# Minibinder design against a short-chain dehydrogenase

The target was a short-chain dehydrogenase from Gammaproteobacteria, possibly one domain of the full protein.

Target sequence: MRSQGRHYLITGASSGIGEALARELAAQGYDLALAARNLDRLEALARELADQFGNRVAALPLDVTDPAACQDTVSLAAHTLGSLDGVIANAGIALAGKAGGGHFERIQRTLDTNLTGAIACLDAATALFRQQGHGHLVAIASVAGKRGLPYAAAYSASKAGLIAYMESLQAELLGKGIDTTLILPGFIDTPLNRDMGKRPFLIDVERGAALIAKHVTKRSRSAYVPAWPWAILGRLLPHLPTFLIAKT

Starting binder, 70 residues: LHFDSIEEAYEVFSAIYDDLEERLEDKGDEEKLERLYEIFGAVFEDLRNGNSDSPLVEKALEFILEVIEQ

Computed backbone of the complex, before any changes:
Amino acid sequence: MRSQGRHYLITGASSGIGEALARELAAQGYDLALAARNLDRLEALARELADQFGNRVAALPLDVTDPAACQDTVSLAAHTLGSLDGVIANAGIALAGKAGGGHFERIQRTLDTNLTGAIACLDAATALFRQQGHGHLVAIASVAGKRGLPYAAAYSASKAGLIAYMESLQAELLGKGIDTTLILPGFIDTPLNRDMGKRPFLIDVERGAALIAKHVTKRSRSAYVPAWPWAILGRLLPHLPTFLIAKT
Amino acid sequence: LHFDSIEEAYEVFSAIYDDLEERLEDKGDEEKLERLYEIFGAVFEDLRNGNSDSPLVEKALEFILEVIEQ
Repeated sequence: MRSQGRHYLITGASSGIGEALARELAAQGYDLALAARNLDRLEALARELADQFGNRVAALPLDVTDPAACQDTVSLAAHTLGSLDGVIANAGIALAGKAGGGHFERIQRTLDTNLTGAIACLDAATALFRQQGHGHLVAIASVAGKRGLPYAAAYSASKAGLIAYMESLQAELLGKGIDTTLILPGFIDTPLNRDMGKRPFLIDVERGAALIAKHVTKRSRSAYVPAWPWAILGRLLPHLPTFLIAKT
Repeated sequence: LHFDSIEEAYEVFSAIYDDLEERLEDKGDEEKLERLYEIFGAVFEDLRNGNSDSPLVEKALEFILEVIEQ
């Protein structure tokens, strides 16, 4: 059955979790605005999904590191779809490297994309949803945001900041008709992490997207993906001694 | 393991207990379910008595990892 009033914007939609989530939600009857830097891939994906499912699917170019563009894109998504019910802040990068290794530009790009860029999209969406009196804010964070990991300091910091930001929104927006969903993935097989040496409890992107889509549709407050075993491990990570973390 | 308070430790172990119980019930693993009840029951009793540094917390961690690894 095609969803009426399920109009969602997805950032980072041209690859990885974002693309798989777009496919899953379109199959469930969502109308989608797909945002990412790679317009050619987005347009191809939007055509494919519209042809296959008959939904409204639009491609919008967006670099989330431009806050004005984030605001413009949220507005354009609402206009293009006729209304906007949700935003999935998924755009992100992972640039591994040792701390103090001489590549501050990678650190800055990680924070600008994963933290400031995600916040820019969420803030613009929050402003719209406050005016509407309804909406759904979804953030794709990480279990790496629950405990900083070696060689991923900037990534971990960006995801920890995003977790804290979403916790603040959840408290502030309670009872205001605006729902929030915090997704905490473990390792999902995407180009973002294929160069990593260890990816414990790895699941394929189609399974990951199906799980995330279920939580988006339910409007869960938060969820580890997959829940087994990340619901347990994610709760333990902040309490583990540093020497165990150092061995990962 | 380090916790800022007994209340925090109790919340963490309670959430883990619920997830382990569901998993072990789904698998029908009666032997590990009995061990879950015994190990975590002792942990909760120690926490109720104000002891978050108990050797029983280490035993619970070993059991958690054993279940996760199977």

The site lay toward the target's C-terminus. It comprised helical residues Ala231, Ile232, Leu233, Arg235, Leu236 and His239, and loop residues Phe201, Trp228, Pro229, Leu240 and Pro241. All structures and changes in binding described here were computed, not measured.

## 1. I6V

Binder Ile6, in helix 1, had no steady target contact. The swap was predicted to leave binding about the same. Valine, shorter by one carbon, also stayed off the interface, and the starting design remained the running best.

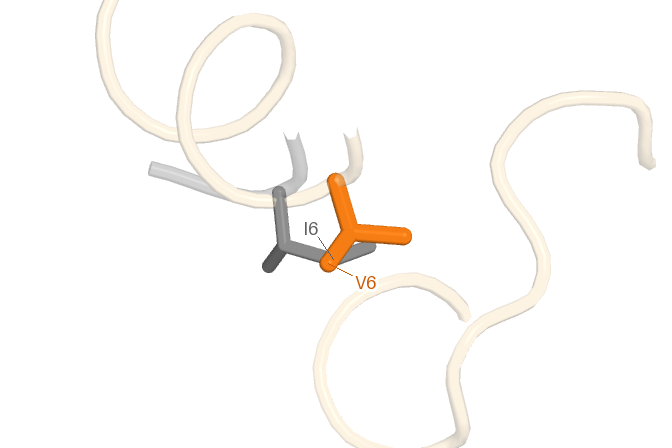
I6V, with no target residue near enough to draw; close-ups show old side chains in gray, new ones in orange and target residues in blue. Only one of the repeated predictions is pictured each time, with dashes for its possible hydrogen bonds; some don't hold up in repeat predictions, and the text doesn't count them.

## 2. E34S

Binder Glu34, in helix 2, did not engage the target. The modelled variant seemed no different as a binder and was not kept. Serine made no contact either, suggesting that this charge mattered little.

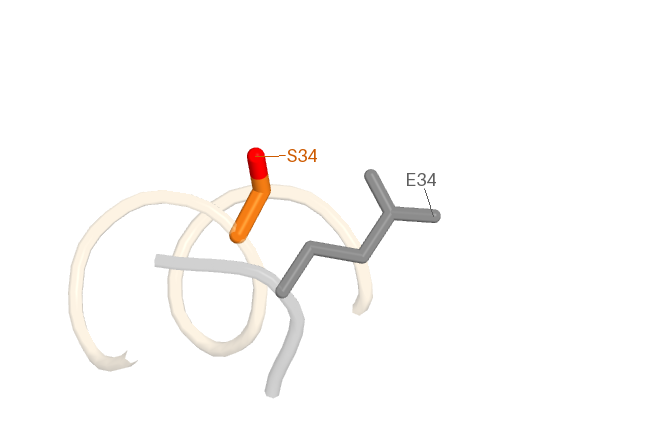
E34S, with no target residue close enough to show.

## 3. A15D + I64M

Binder Ala15, in helix 1, rested against target Arg235, while Ile64, in helix 3, grazed target Ile232 and Leu236. Predicted recognition deteriorated, and the pair was dropped. The variant had no reliable pose. Aspartate can pair with arginine but favors helices less than alanine, and methionine is more flexible than isoleucine; either swap could have been responsible.

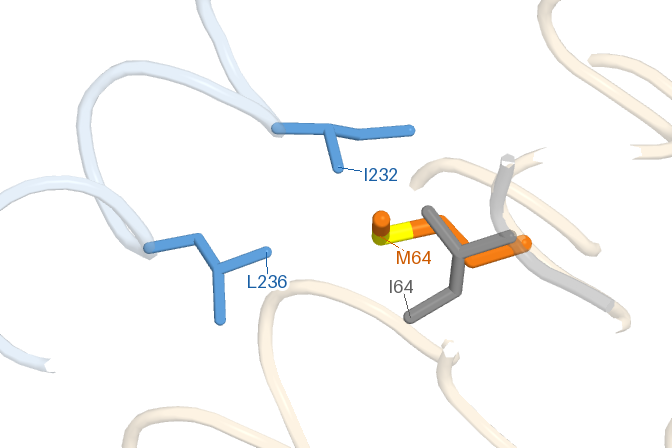
I64M beside target Ile232 and Leu236.

## 4. F3M

Binder Phe3, in the N-terminal loop, packed against target His239. The model expected binding to fall sharply with methionine, so Phe3 stayed. No dependable pose emerged. A flexible chain probably could not replace a flat ring against the histidine.

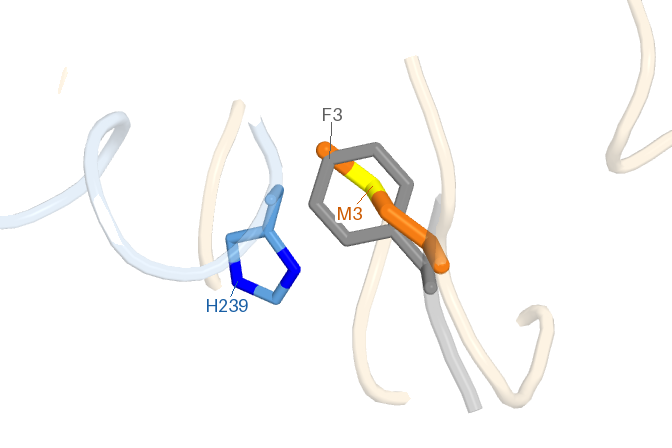
F3M near target His239.

## 5. F3Y

This swap added a hydroxyl to the same binder ring beside target His239. It lowered predicted affinity and was discarded. The pose was again uncertain, but the loss was smaller than with methionine. The ring may have retained some value while the hydroxyl fitted poorly.

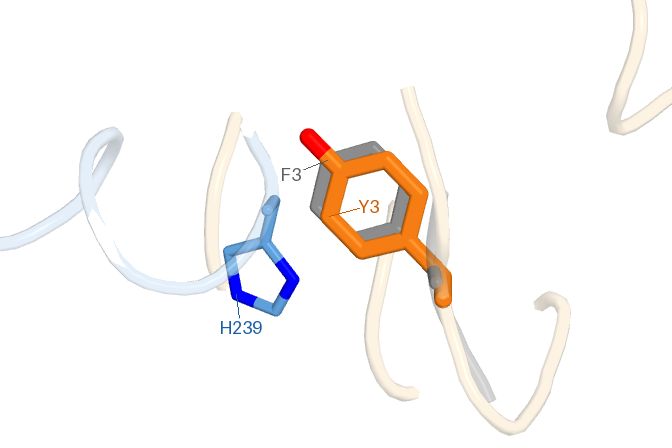
F3Y near target His239.

## 6. I16F

Binder Ile16, in helix 1, lay against target Ile232 and Leu236. The computed result was a large regression from the running best, which was retained. The variant could not be placed confidently. Phenylalanine was still hydrophobic, but perhaps too bulky between the packed helices.

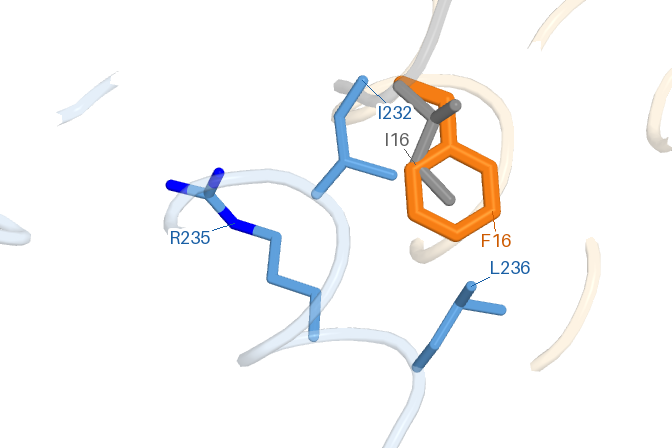
I16F with target Ile232, Arg235 and Leu236.

## 7. L1R

Binder Leu1, at the tip of the N-terminal loop, touched target His239 and Leu240. Arginine was predicted to make the design bind worse and was not adopted. It found no steady contact, and the backbone-to-backbone hydrogen bond between binder His2 and target His239 disappeared. Losing a nonpolar anchor probably loosened the loop.

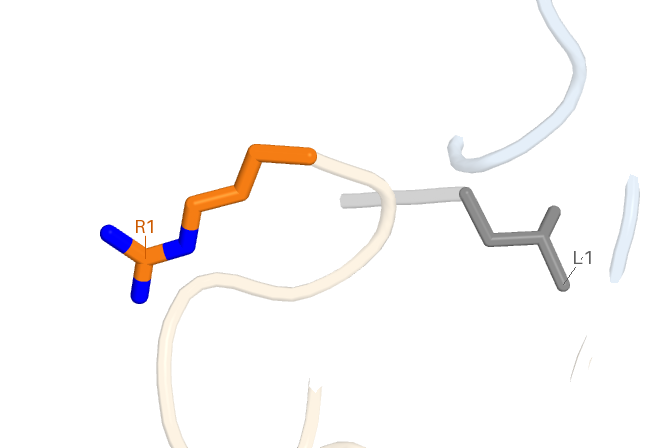
L1R, with the old binder overlaid on the new pose and no target residue near enough to draw.

## 8. E8L

Binder Glu8, in helix 1, contacted target His239. The modelled variant appeared to be a much weaker binder and was set aside. It lacked a trustworthy pose. The histidine's edge may have preferred a polar neighbor, although Glu8 had shown no hydrogen bond or salt bridge to it.

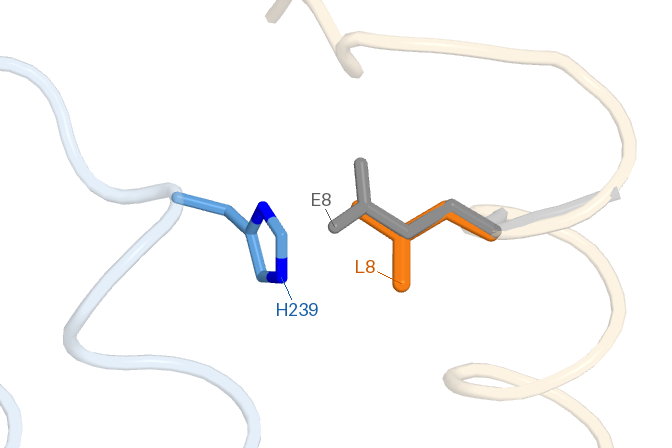
E8L near target His239, with the variant overlaid on the earlier design's pose.

## 9. R23H + P55A

Binder Arg23, in helix 1, leaned on target Trp228, while Pro55, in helix 3, had no steady target contact. Predicted recognition improved, and this variant became the running best. His23 still met Trp228, and Ala55 stayed off the interface. Histidine may have suited the tryptophan ring, or removing proline may have steadied the helix, but neither swap was tested alone.

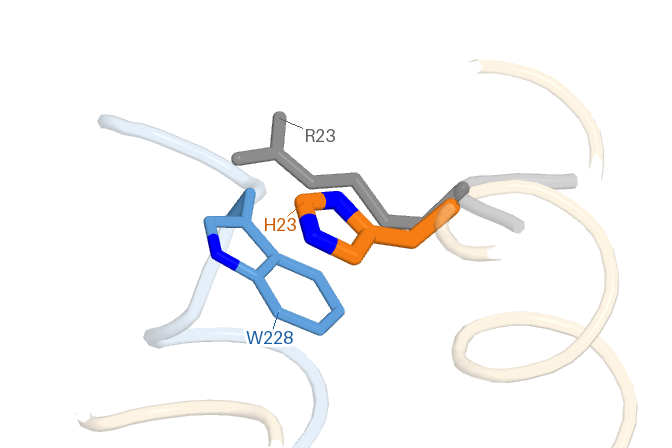
R23H beside target Trp228.

## 10. E8L + L20Y

Binder Glu8 touched target His239, and Leu20, farther along helix 1, contacted target Trp228 and Ile232. The model expected binding to fall steeply, and neither swap was kept. No convincing pose was found. E8L alone had already caused a large predicted loss, so the effect of tyrosine remained unclear.

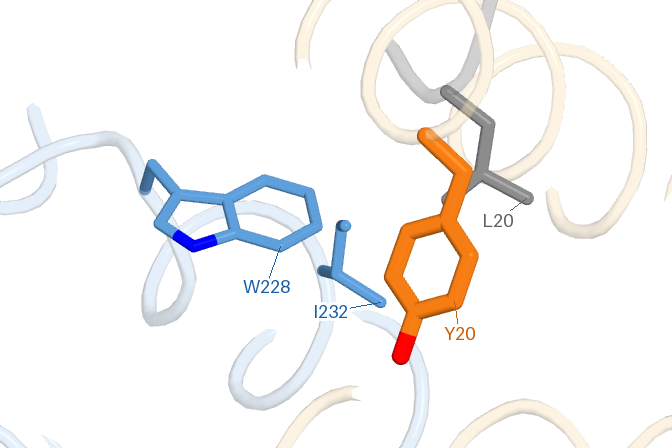
L20Y with target Trp228 and Ile232.

## 11. L1M

Binder Leu1 sat against target His239 and Leu240. Methionine raised predicted affinity and was carried forward. Met1 kept these contacts and also reached target Leu236. Unlike arginine, it probably offered extra reach while preserving the nonpolar anchor.

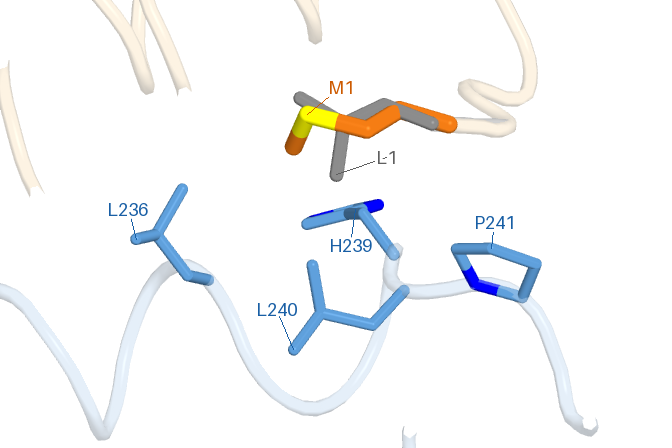
L1M with target Leu236, His239, Leu240 and Pro241.

## 12. V12F

Binder Val12, in helix 1, touched target His239 in the running best. The prediction was a large step backward, so valine stayed. Phe12 reached target Arg235, Leu236 and His239, but binder Met1 lost target Leu240, Glu8 lost His239, and the backbone-to-backbone bond from His2 to His239 broke. The larger ring seemingly displaced its neighbors.

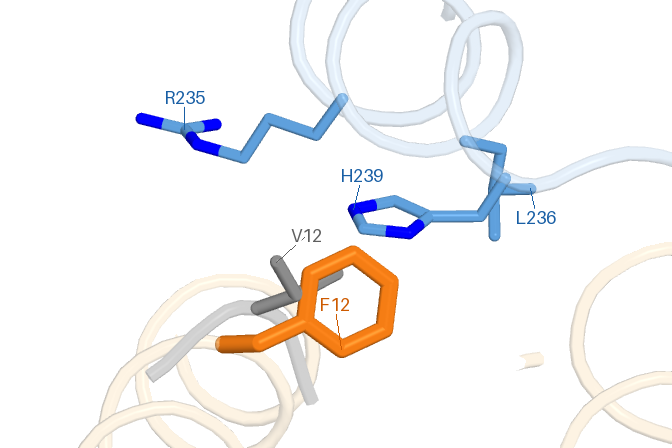
V12F with target Arg235, Leu236 and His239.

## 13. E69F

Binder Glu69, near the end of helix 3, had no steady partner on the target. The swap was predicted to make the design bind better, and it joined the running best. Phe69 packed against target Phe201, while binder Met1 lost target Leu240. The new aromatic contact at the site's edge apparently outweighed that loss.

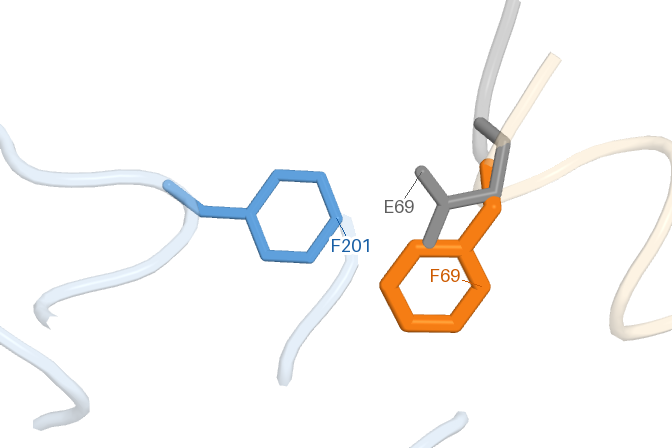
E69F beside target Phe201.

## 14. F3L

Binder Phe3 still lay against target His239. With leucine, the modelled variant looked a far weaker binder and was dropped. Leu3 had no steady contact, and binder Val12 also lost His239. As with methionine, hydrophobicity without a ring seemed insufficient.

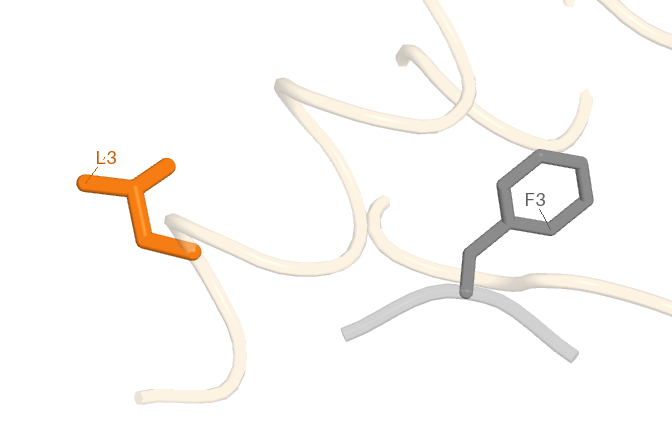
F3L, with the old binder overlaid on the new pose and no target residue close enough to show.

## 15. F3V + A15S

Binder Phe3 contacted target His239, and Ala15 contacted target Arg235. Predicted recognition deteriorated greatly, and the running best stood. Val3 and Ser15 kept those partners, but binder Met1 and Ile64 lost target Leu236, and binder Leu61 lost target Leu240. Removing the ring was a plausible cause given the other swaps at position 3, though serine may have contributed.

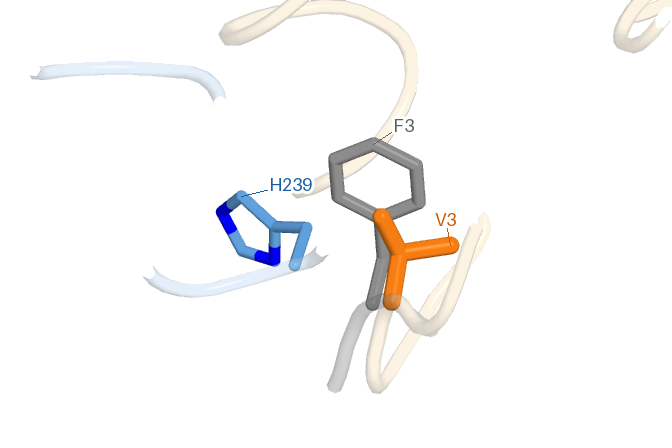
F3V near target His239.

## 16. A42P

Binder Ala42, in helix 2, made no steady target contact. The model expected binding to hold roughly level, and the swap was not retained. Pro42 also stayed off the interface. Proline often disrupts helices, and the contacts did not explain why it was tolerated here.

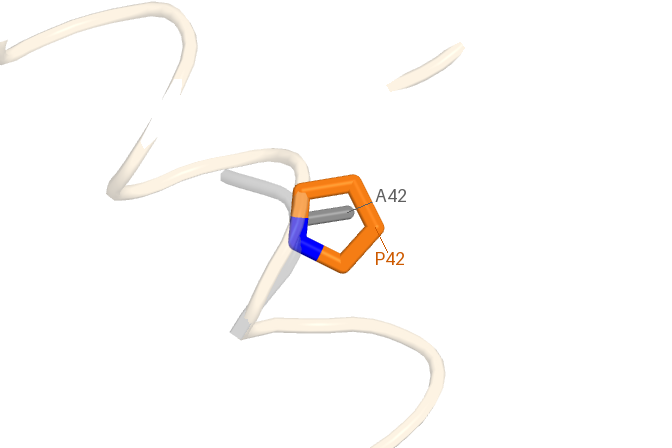
A42P, with no target residue near enough to draw.

## The best design

The best design carried L1M + R23H + P55A + E69F. It was predicted to bind far better than the start, with a confidently modelled interface.

Final sequence: MHFDSIEEAYEVFSAIYDDLEEHLEDKGDEEKLERLYEIFGAVFEDLRNGNSDSALVEKALEFILEVIFQ

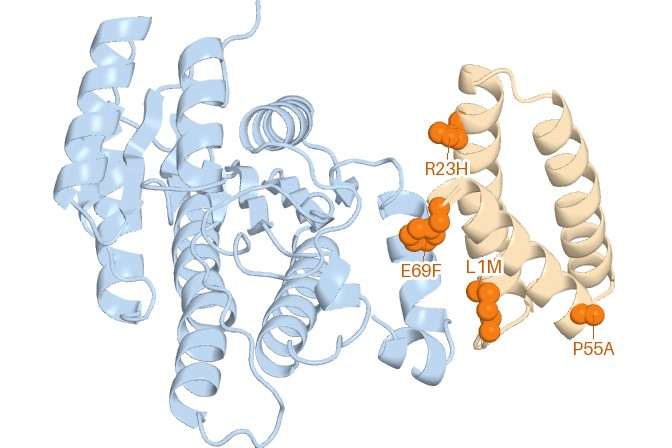
The final complex, with the target in pale blue, the binder in pale orange and side chains differing from the start as orange spheres.

## What the target wants

Around target His239, the predictions favored phenylalanine at binder position 3, glutamate at 8 and a compact valine at 12, with the backbone of binder His2 hydrogen-bonded to the histidine. Position 1 did best with nonpolar methionine, which reached target Leu236.

In the middle of the site, the favored design covered target Ile232, Leu233, Leu236 and Leu240 with aliphatic binder residues Ile16, Leu20, Leu61, Ile64 and Ile68. Target Arg235 met the binder's small Ala15 and formed a salt bridge with its Asp19. At the far end, binder Leu20, His23, Val67 and Ile68 surrounded target Trp228, while Ile68 and Phe69 met target Phe201. Asp19, Leu61, Val67 and Ile68 were never varied, and positions 15, 20, 23 and 64 changed only in pairs, so their preferences were less certain.

The predictions argued against replacing Phe3, putting arginine at 1 or leucine at 8, and crowding positions 12 or 16 with phenylalanine. The swaps at 6, 34 and 42, away from the target, made little difference. Added aromatic bulk was favored at the rim, where position 69 could reach target Phe201.